Nanobody substitutions at a loop and helix surface of a restriction enzyme domain protein

A surface that mixes exposed hydrocarbon with polar groups poses a double problem: a binder has to cover the greasy parts while compensating any polar atoms that it strips of water. The site considered here, on a Type I restriction enzyme R protein N-terminal domain-containing protein from Bacteroidota, was of this kind, and the binder was a nanobody (VHH) of 125 residues. All structures and effects on binding described below came from computational prediction, and none was measured in a laboratory.

Target sequence: MTTDFPPLNLPDATLQTRTGPSGKPEVLCLARKKWVALEPEEWVRQHVLAFLSESLGYPLGCMAVEHRLTLNGMPRRADVVCFTADQTPRLLVECKAPNVALSQDAVNQAARYNLVLKVPALLVTNGMQHAAYEVDPGGVSRPLQALPPCP

Starting nanobody: QVQLVESGGGLVQAGGSLRLSCAASGFTSSIGAMAWFRRAPGKEREFVAAILVNLQTTYYADSVKGRFTISRDHAKNTVSLQMNSLRPEDTAVYYCAATLRPTSKYYRASSYAYWGQGTRVTVSA

Modelled complex:
């Protein structure tokens, strides 16, 4: 069991951790409000949730982790979808563990989920590198230099 | 040797514009955030603008929002502050600051470990 993850290229987050019933580490998810396995990708996800809330104003209560959707008739789960308080989807996030290189495959997967979700912005991140995209109503994406704050 | 060097200060009439630049050199680690602070005579240092470098998220004090723009010139390893519609109350010494870690406390001077010597901006009525 380890709770000593490397510093990320994200603002520090105040997270609650514990040793779970199985003896494995857990973290209290900021959005789901429940204890989940503390894996390297989850460490990234929790820091991203904190950043989106504290720095960009997306309400934690309006973040859907493992958001259910149907793509080509198959059930799928998007990693994180951020909504505004009026329940408009604004941002799709795909998180990876810090040692996983960001690849075109990760960007393509976010784009595939967006065929259903149709959010205006995407973020793919491993906590060390971040790739953000704007998607217009026609489905054309272009790189963003910065994520938009919550309206 | 880590160094932040500001430039672009000067005298300008109200309503005018100035562009400040901050050149960062000697950093062996990635810079996480950079900011501009200012100090008017007899006053405490106050936050002006910040950028989280990799995330490129920008923040502004309410008093400058809509008039000032912080941006990064990656090719020159510089951060700039474009100041438009200047007012006499913008008169201050402007300081560039940096820290190696991104921070949600971008508005606090204590979040920044590295500081330039400042550049003076004077806005005449």
């Amino acid at each position: 069991m380890t709770t000593d993850f490397p510093p990320l290229n994200l603002p520090d987050a105040t997270l609650q951790t514990r040793t779970g019933p199985s003896g494995k580490p857990e973290v209290l998810c900021l959005a789901r409000k429940k204890w989940v396995a503390l894996e390297p990708e989850e460490w990234v996800r929790q820091h991203v949730l904190a950043f989106l809330s504290e720095s960009l104003g997306y309400p934690l209560g309006c973040m859907a982790v493992e958001h259910r959707l149907t793509l080509n008739g198959m059930p799928r789960r998007a990693d994180v979808v951020c909504f505004t308080a009026d329940q408009t989807p604004r941002l799709l996030v795909e998180c990876k563990a810090p040692n996983v290189a960001l690849s075109q495959d990760a960007v393509n997967q976010a784009a595939r989920y967006n065929l259903v979700l149709k959010v205006p912005a995407l973020l793919v991140t491993n906590g060390m590198q971040h790739a953000a995209y704007e998607v217009d109503p026609g489905g054309v994406s272009r790189p963003l230099q910065a994520l938009p704050p919550c309206p | 040797q880590v160094q932040l060097v500001e430039s672009g200060g000067g005298l300008v009439q109200a309503g005018g514009s100035l562009r400040l630049s901050c050149a960062a050199s000697g950093f062996t680690s990635s810079i996480g955030a950079m900011a501009w602070f200012r100090r008017a005579p007899g006053k405490e240092r106050e936050f002006v603008a910040a950028i989280l470098v990799n995330l490129q998220t920008t923040y502004y004090a309410d008093s400058v929002k809509g008039r000032f723009t912080i941006s990064r010139d990656h090719a020159k390893n510089t951060v700039s502050l474009q100041m438009n519609s200047l007012r006499p109350e913008d008169t201050a010494v402007y300081y560039c600051a940096a820290t190696l870690r991104p921070t949600s406390k971008y508005y606090r001077a204590s979040s920044y470990a590295y500081w330039g010597q400042g550049t003076r901006v004077t806005v005449s009525a």

Residues are numbered sequentially along each chain, without an antibody numbering scheme. The target site comprised a loop from Pro7 to Asp12, the helical residues Phe51, Ser55 and Leu56, His130 on a strand, and further loop residues at Met128 and from Gln145 to Leu147.

The starting nanobody approached mainly through its second binding loop, CDR2. Its Leu52, Leu55 and Thr57 gathered around target Phe51, while its Asn54 lay against target Asn9, its Gln56 against target Gln145 and Ala146, and its Tyr59 against target Ser55. From CDR3, Pro102 rested on target Asn9, Leu10 and Pro11. Each step made one substitution in the best design so far.

1. Predicted affinity after Q56G, in CDR2, stood above that of the starting design. The binder's glutamine had packed against target Gln145 and Ala146, whereas glycine, which has no side chain, only grazed them. Since contact was lost, the benefit may have come from relief of crowding or from the greater backbone freedom of glycine. Q56G was carried forward.

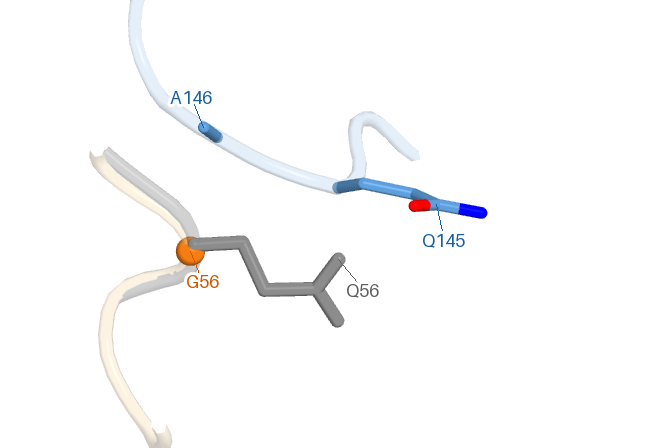
Q56G is shown beside target Gln145 and Ala146, with the old side chain in gray, the new residue in orange and target residues in blue. Dashes in these pictures mark polar contacts in a single prediction; the text counts only contacts that most of the models share.

2. For binding to the target, L55D in CDR2 was predicted to be severely detrimental. The binder's Leu55 had nestled among target Leu10, Phe51 and His130, and with aspartate there, no reliable arrangement of the complex emerged. The two side chains have similar shapes, so the likely cause was the cost of moving a charged carboxylate out of water into largely nonpolar surroundings. Leucine stayed.

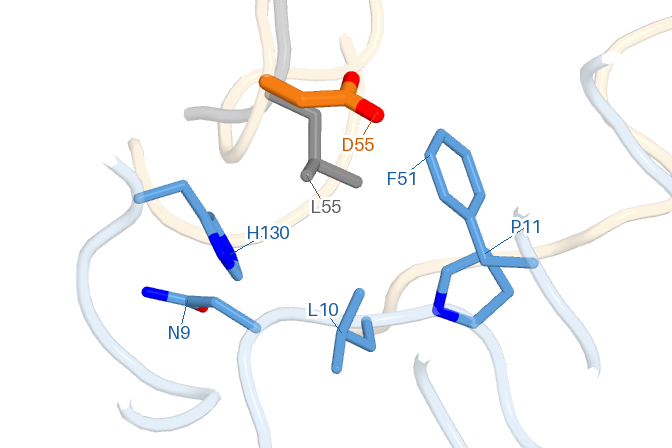
The L55D variant is laid onto the earlier design's pose, with target Asn9, Leu10, Pro11, Phe51 and His130.

3. For the G56N variant, modelled binding persisted essentially unchanged. Where glycine had hardly reached the target, asparagine lay against Gln145 and Ala146 and formed a hydrogen bond to the Gln145 backbone. The binder's Leu52 also gained contact with target Phe51. These additions brought no net advantage, perhaps because an interfacial hydrogen bond largely replaces one already made with water. Gly56 was retained.

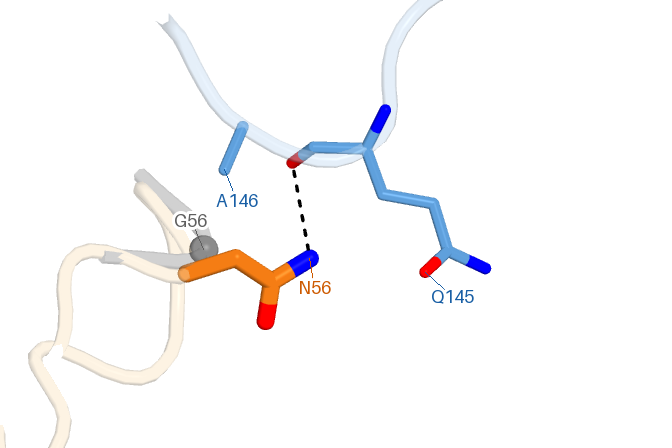
G56N is shown with target Gln145 and Ala146.

4. G56I yielded a binder expected to grip the target far less firmly than the best design so far. Glycine's light touch on target Gln145 and Ala146 gave way to a complex that could not be placed with confidence. Isoleucine branches next to the backbone and resists turn conformations that glycine and asparagine both adopt readily. A need for such a turn, or simply limited room, would fit all four residues seen here. Glycine remained.

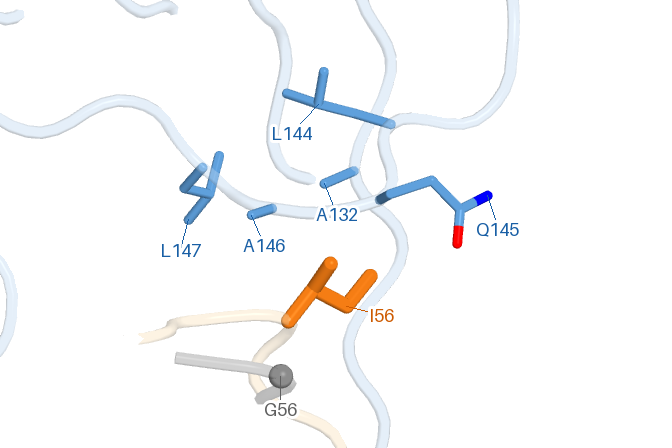
G56I is shown with target Ala132, Leu144, Gln145, Ala146 and Leu147.

5. Computed affinity after Y59N, in CDR2, stood about level with that of the best design so far. The binder's tyrosine had made a hydrogen bond to Ser55 on the target helix, while the much shorter asparagine kept no consistent contact. That bond therefore seemed to contribute little, as is common where water can take over. The design kept Tyr59.

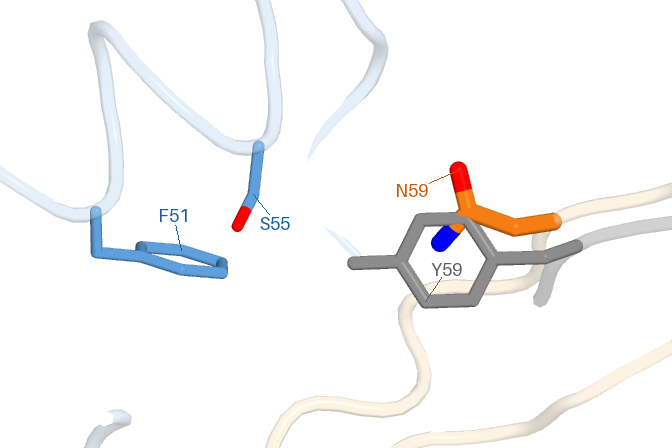
Y59N is shown with target Phe51 and Ser55.

6. For binding to the target, N54D in CDR2 was predicted to be beneficial. Asparagine had simply rested against target Asn9, whereas aspartate formed a hydrogen bond with it, and the binder's Tyr59 also settled against target Ser55. Aspartate preserves the length of asparagine but is a stronger hydrogen bond acceptor, which plausibly suited the target's amide. N54D was carried forward alongside Q56G.

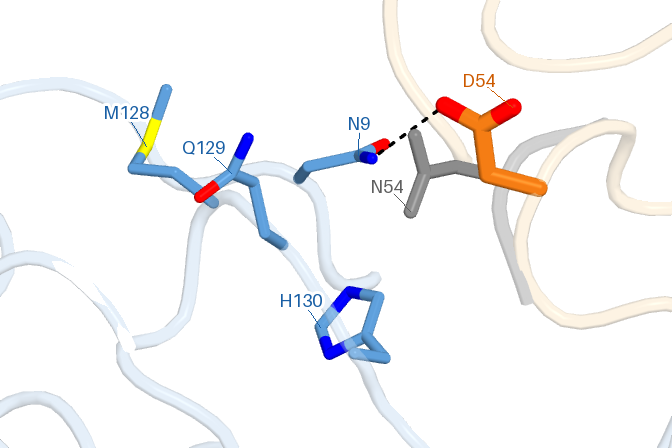
N54D is shown with target Asn9, Met128, Gln129 and His130.

7. For the R101V variant, altered in CDR3, modelled binding deteriorated sharply. In the best design so far, Arg101 had lain against target Pro7, donated a hydrogen bond to the backbone of target Leu8 and formed a salt bridge with target Asp12. With valine, the binding mode became uncertain. This short, uncharged side chain presumably could neither reach along the target loop nor satisfy its polar groups. Arginine was retained.

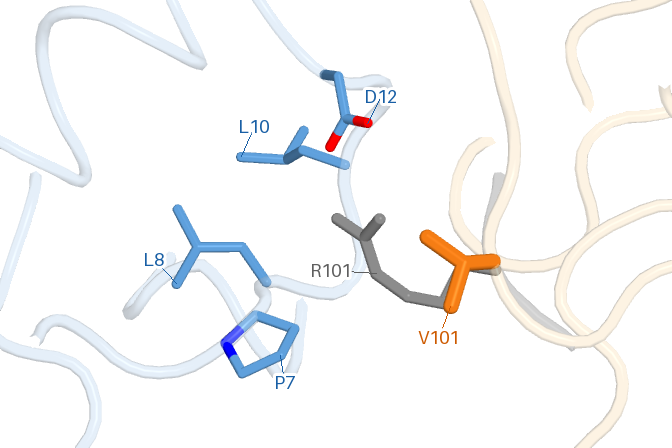
The R101V variant is laid onto the earlier design's pose, with target Pro7, Leu8, Leu10 and Asp12.

8. P102Y, in CDR3, yielded a binder predicted to hold the target much less firmly. Proline had fitted against target Asn9, Leu10 and Pro11, and the tyrosine variant found no dependable position. Proline offers a compact nonpolar surface and also restrains its own backbone, so the exchange may have spoiled both the local fit and the shape of CDR3. Pro102 stayed.

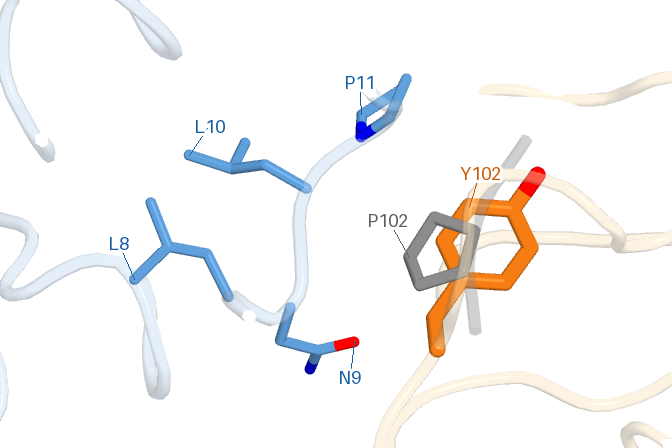
P102Y is shown with target Leu8, Asn9, Leu10 and Pro11.

9. Predicted affinity after S104Y, also in CDR3, stood far below that of the best design so far. Serine had only brushed target Pro11, Asp12 and Glu54, yet tyrosine left the complex without a well-defined structure. A lightly contacting residue can still occupy a confined space, and there was probably no room for an aromatic ring. Ser104 was kept.

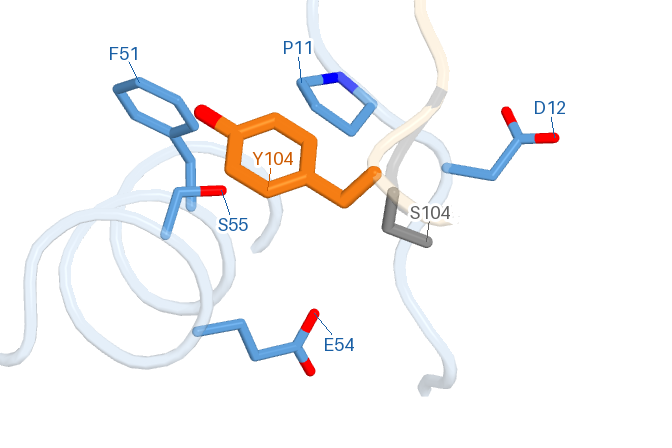
The S104Y variant is laid onto the earlier design's pose, with target Pro11, Asp12, Phe51, Glu54 and Ser55.

10. For computed binding to the target, D54Q was detrimental. The binder's aspartate had been hydrogen bonded to target Asn9, but glutamine lay against target Gln129 and His130 instead. Elsewhere, binder Tyr59 lost its packing against target Ser55, and binder Arg101 its bond to the target Leu8 backbone. The longer, neutral side chain apparently traded a well-matched interaction for less useful contact. Asp54 remained.

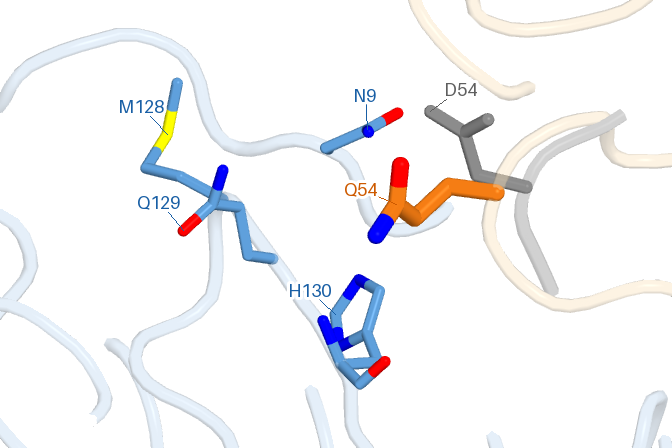
D54Q is shown with target Asn9, Met128, Gln129 and His130.

11. For the L52T variant, altered in CDR2, predicted binding deteriorated greatly. The binder's Leu52 had leaned on target Pro11, and with threonine no trustworthy complex was obtained. Threonine is shorter and carries a hydroxyl, so it probably provided too little nonpolar surface within reach of the proline ring. Leucine was retained.

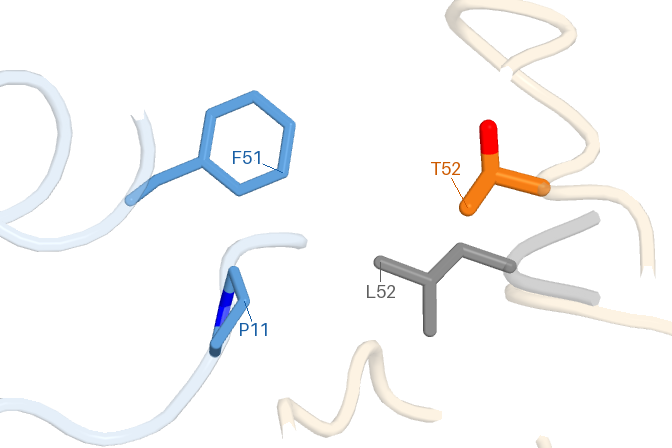
L52T is shown with target Pro11 and Phe51.

12. L52P yielded a binder expected to grip far less firmly than the best design so far. Leucine's contact with target Pro11 again gave way to an uncertain placement. Proline is nonpolar, but it lacks leucine's reach and may also have distorted the CDR2 backbone. Together, the two substitutions suggested that this position needed a hydrophobic side chain of sufficient length. Leu52 stayed.

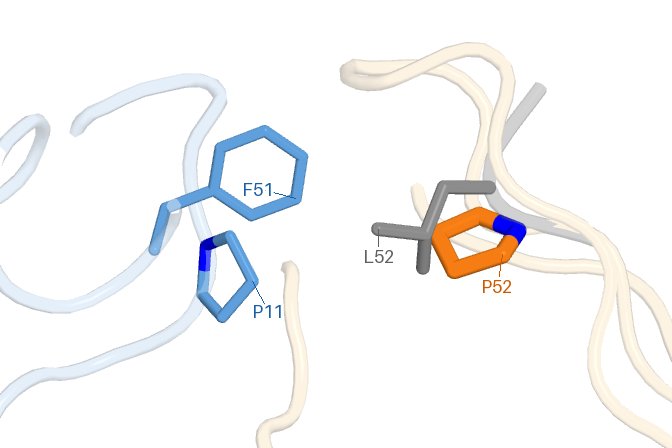
The L52P variant is laid onto the earlier design's pose, with target Pro11 and Phe51.

13. Modelled affinity after T103F, in CDR3, stood below that of the best design so far. Threonine had just skimmed target Pro11, and phenylalanine skimmed target Leu8, Leu10, Pro11 and Asp12 without settling on any. Binder Leu55 gained a hydrogen bond between its backbone and that of target Leu147 but lost its packing against target Leu10, while binder Arg101 lost its bond to the target Leu8 backbone. The ring seemingly shifted the interface without finding a pocket of its own, and it was not kept.

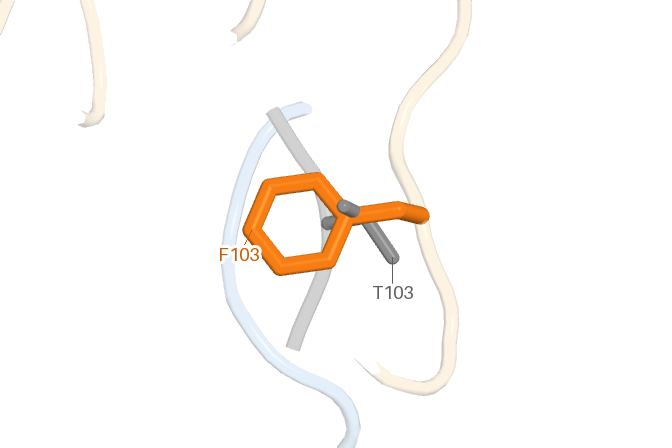
T103F is shown with the old binder laid onto the new pose and no target residue near enough to be drawn.

14. For binding to the target, Y59Q was predicted to be roughly neutral. Tyrosine had both packed against target Ser55 and hydrogen bonded to it, whereas glutamine bonded to that residue's backbone. Taken with step 5, this suggested that the aromatic ring was dispensable. With no advantage in changing, the design retained Tyr59.

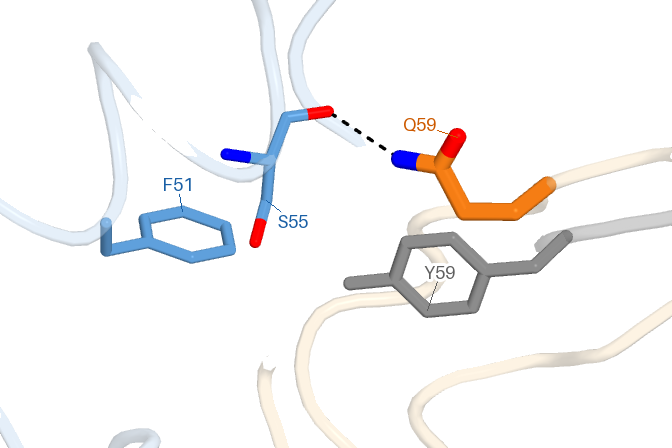
Y59Q is shown with target Phe51 and Ser55.

15. For the P102Q variant, computed binding deteriorated severely. Proline's seat on target Asn9, Leu10 and Pro11 was replaced by no convincing arrangement. Glutamine is slimmer and more flexible than the tyrosine of step 8, so aromatic bulk alone was an unlikely explanation, and proline's own shape or rigidity appeared to matter. Pro102 remained.

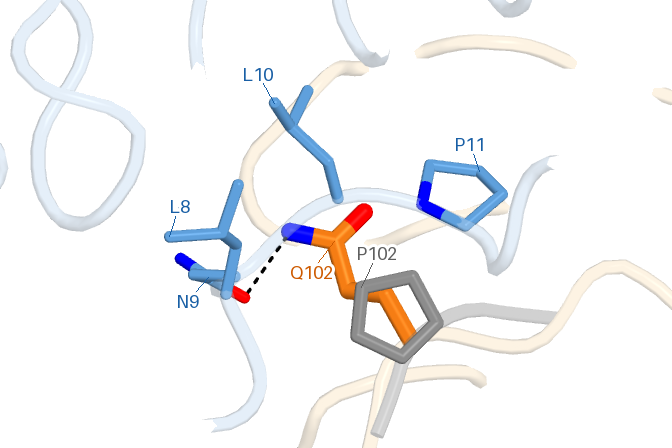
P102Q is shown with target Leu8, Asn9, Leu10 and Pro11.

16. T103S yielded a binder predicted to grip the target more firmly than the best design so far. Threonine had grazed target Pro11, and serine merely grazed Pro11 and Asp12. Its neighbour in the binder, Ser104, however, gained hydrogen bonds to target Asp12 through both backbone and side chain. In exchange, binder Arg101 lost its salt bridge to Asp12 and its bond to the target Leu8 backbone, and binder Leu55 lost its packing against target Leu10. Removing a methyl group may have let CDR3 settle into a more favorable arrangement overall. T103S was carried forward.

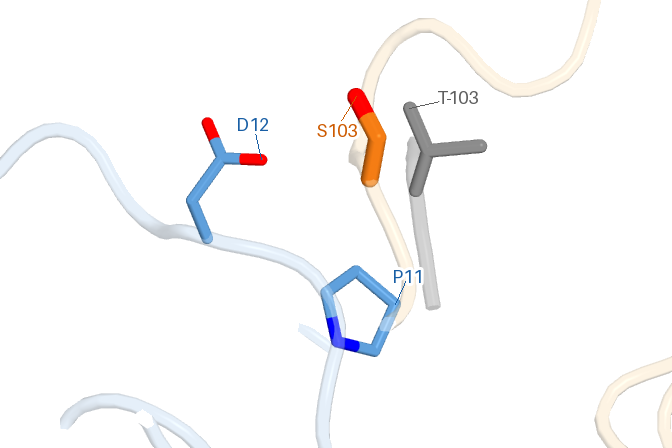
T103S is shown with target Pro11 and Asp12.

17. Expected affinity after S104V stood far below that of the best design so far. Serine's hydrogen bonds to target Asp12 disappeared, and valine made only glancing contact with target Pro11, Asp12 and Glu54. A new bond between the backbones of binder Leu55 and target Leu147 did not compensate. Together with step 9, this pointed to a need for both small size and a hydroxyl. Ser104 was retained.

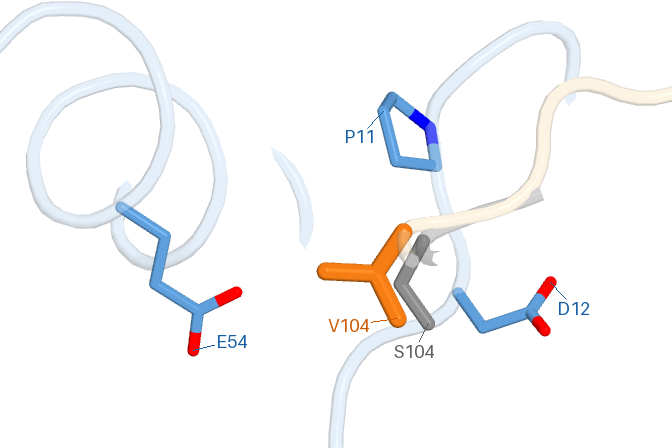
S104V is shown with target Pro11, Asp12 and Glu54.

18. For modelled binding to the target, L55S was strongly detrimental. The binder's leucine had lain against the rings of target Phe51 and His130, and the serine variant could not be positioned reliably. Because serine is uncharged, charge need not have been the whole explanation in step 2. Both variants probably suffered from losing leucine's hydrophobic surface. Leu55 stayed.

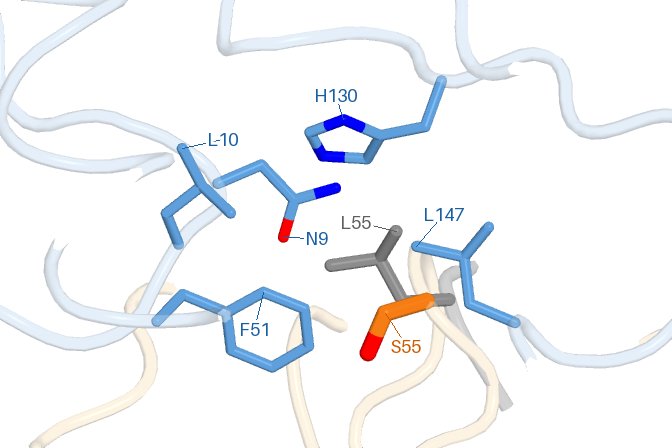
The L55S variant is laid onto the earlier design's pose, with target Asn9, Leu10, Phe51, His130 and Leu147.

The best design of the series was that of step 16, which combined N54D, Q56G and T103S. It ranked far above the starting nanobody in predicted binding, and its interface was modelled with confidence.

Final nanobody: QVQLVESGGGLVQAGGSLRLSCAASGFTSSIGAMAWFRRAPGKEREFVAAILVDLGTTYYADSVKGRFTISRDHAKNTVSLQMNSLRPEDTAVYYCAATLRPSSKYYRASSYAYWGQGTRVTVSA

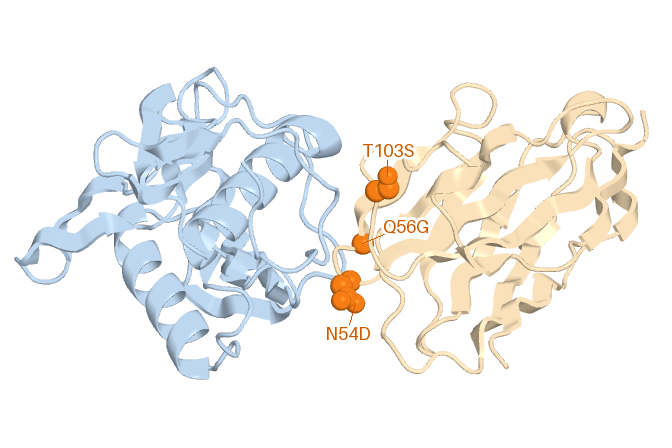
The whole final complex is shown with the target in pale blue, the binder in pale orange and the side chains that differ from the start as orange spheres.

The predictions favored a binder with a nonpolar centre and short polar side chains beside it. In that centre, binder Leu52 covered target Pro11 and Phe51, Leu55 covered target Phe51 and His130, and Pro102 fitted the target loop from Asn9 to Pro11. Binder Thr57 also met Phe51 but was never varied. Around these, the favored residues were aspartate at 54, bonding to target Asn9, and serine at 104, bonding to target Asp12. Arginine was much preferred to valine at 101, although in the final complex it kept only its contact with target Pro7.

Elsewhere in the binder, the predictions favored glycine or asparagine at 56 and serine at 103, while position 59 accepted tyrosine, asparagine or glutamine. They argued against shortening either leucine or making it polar, replacing Pro102, lengthening residue 54, and putting bulky or branched side chains at 56, 103 or 104.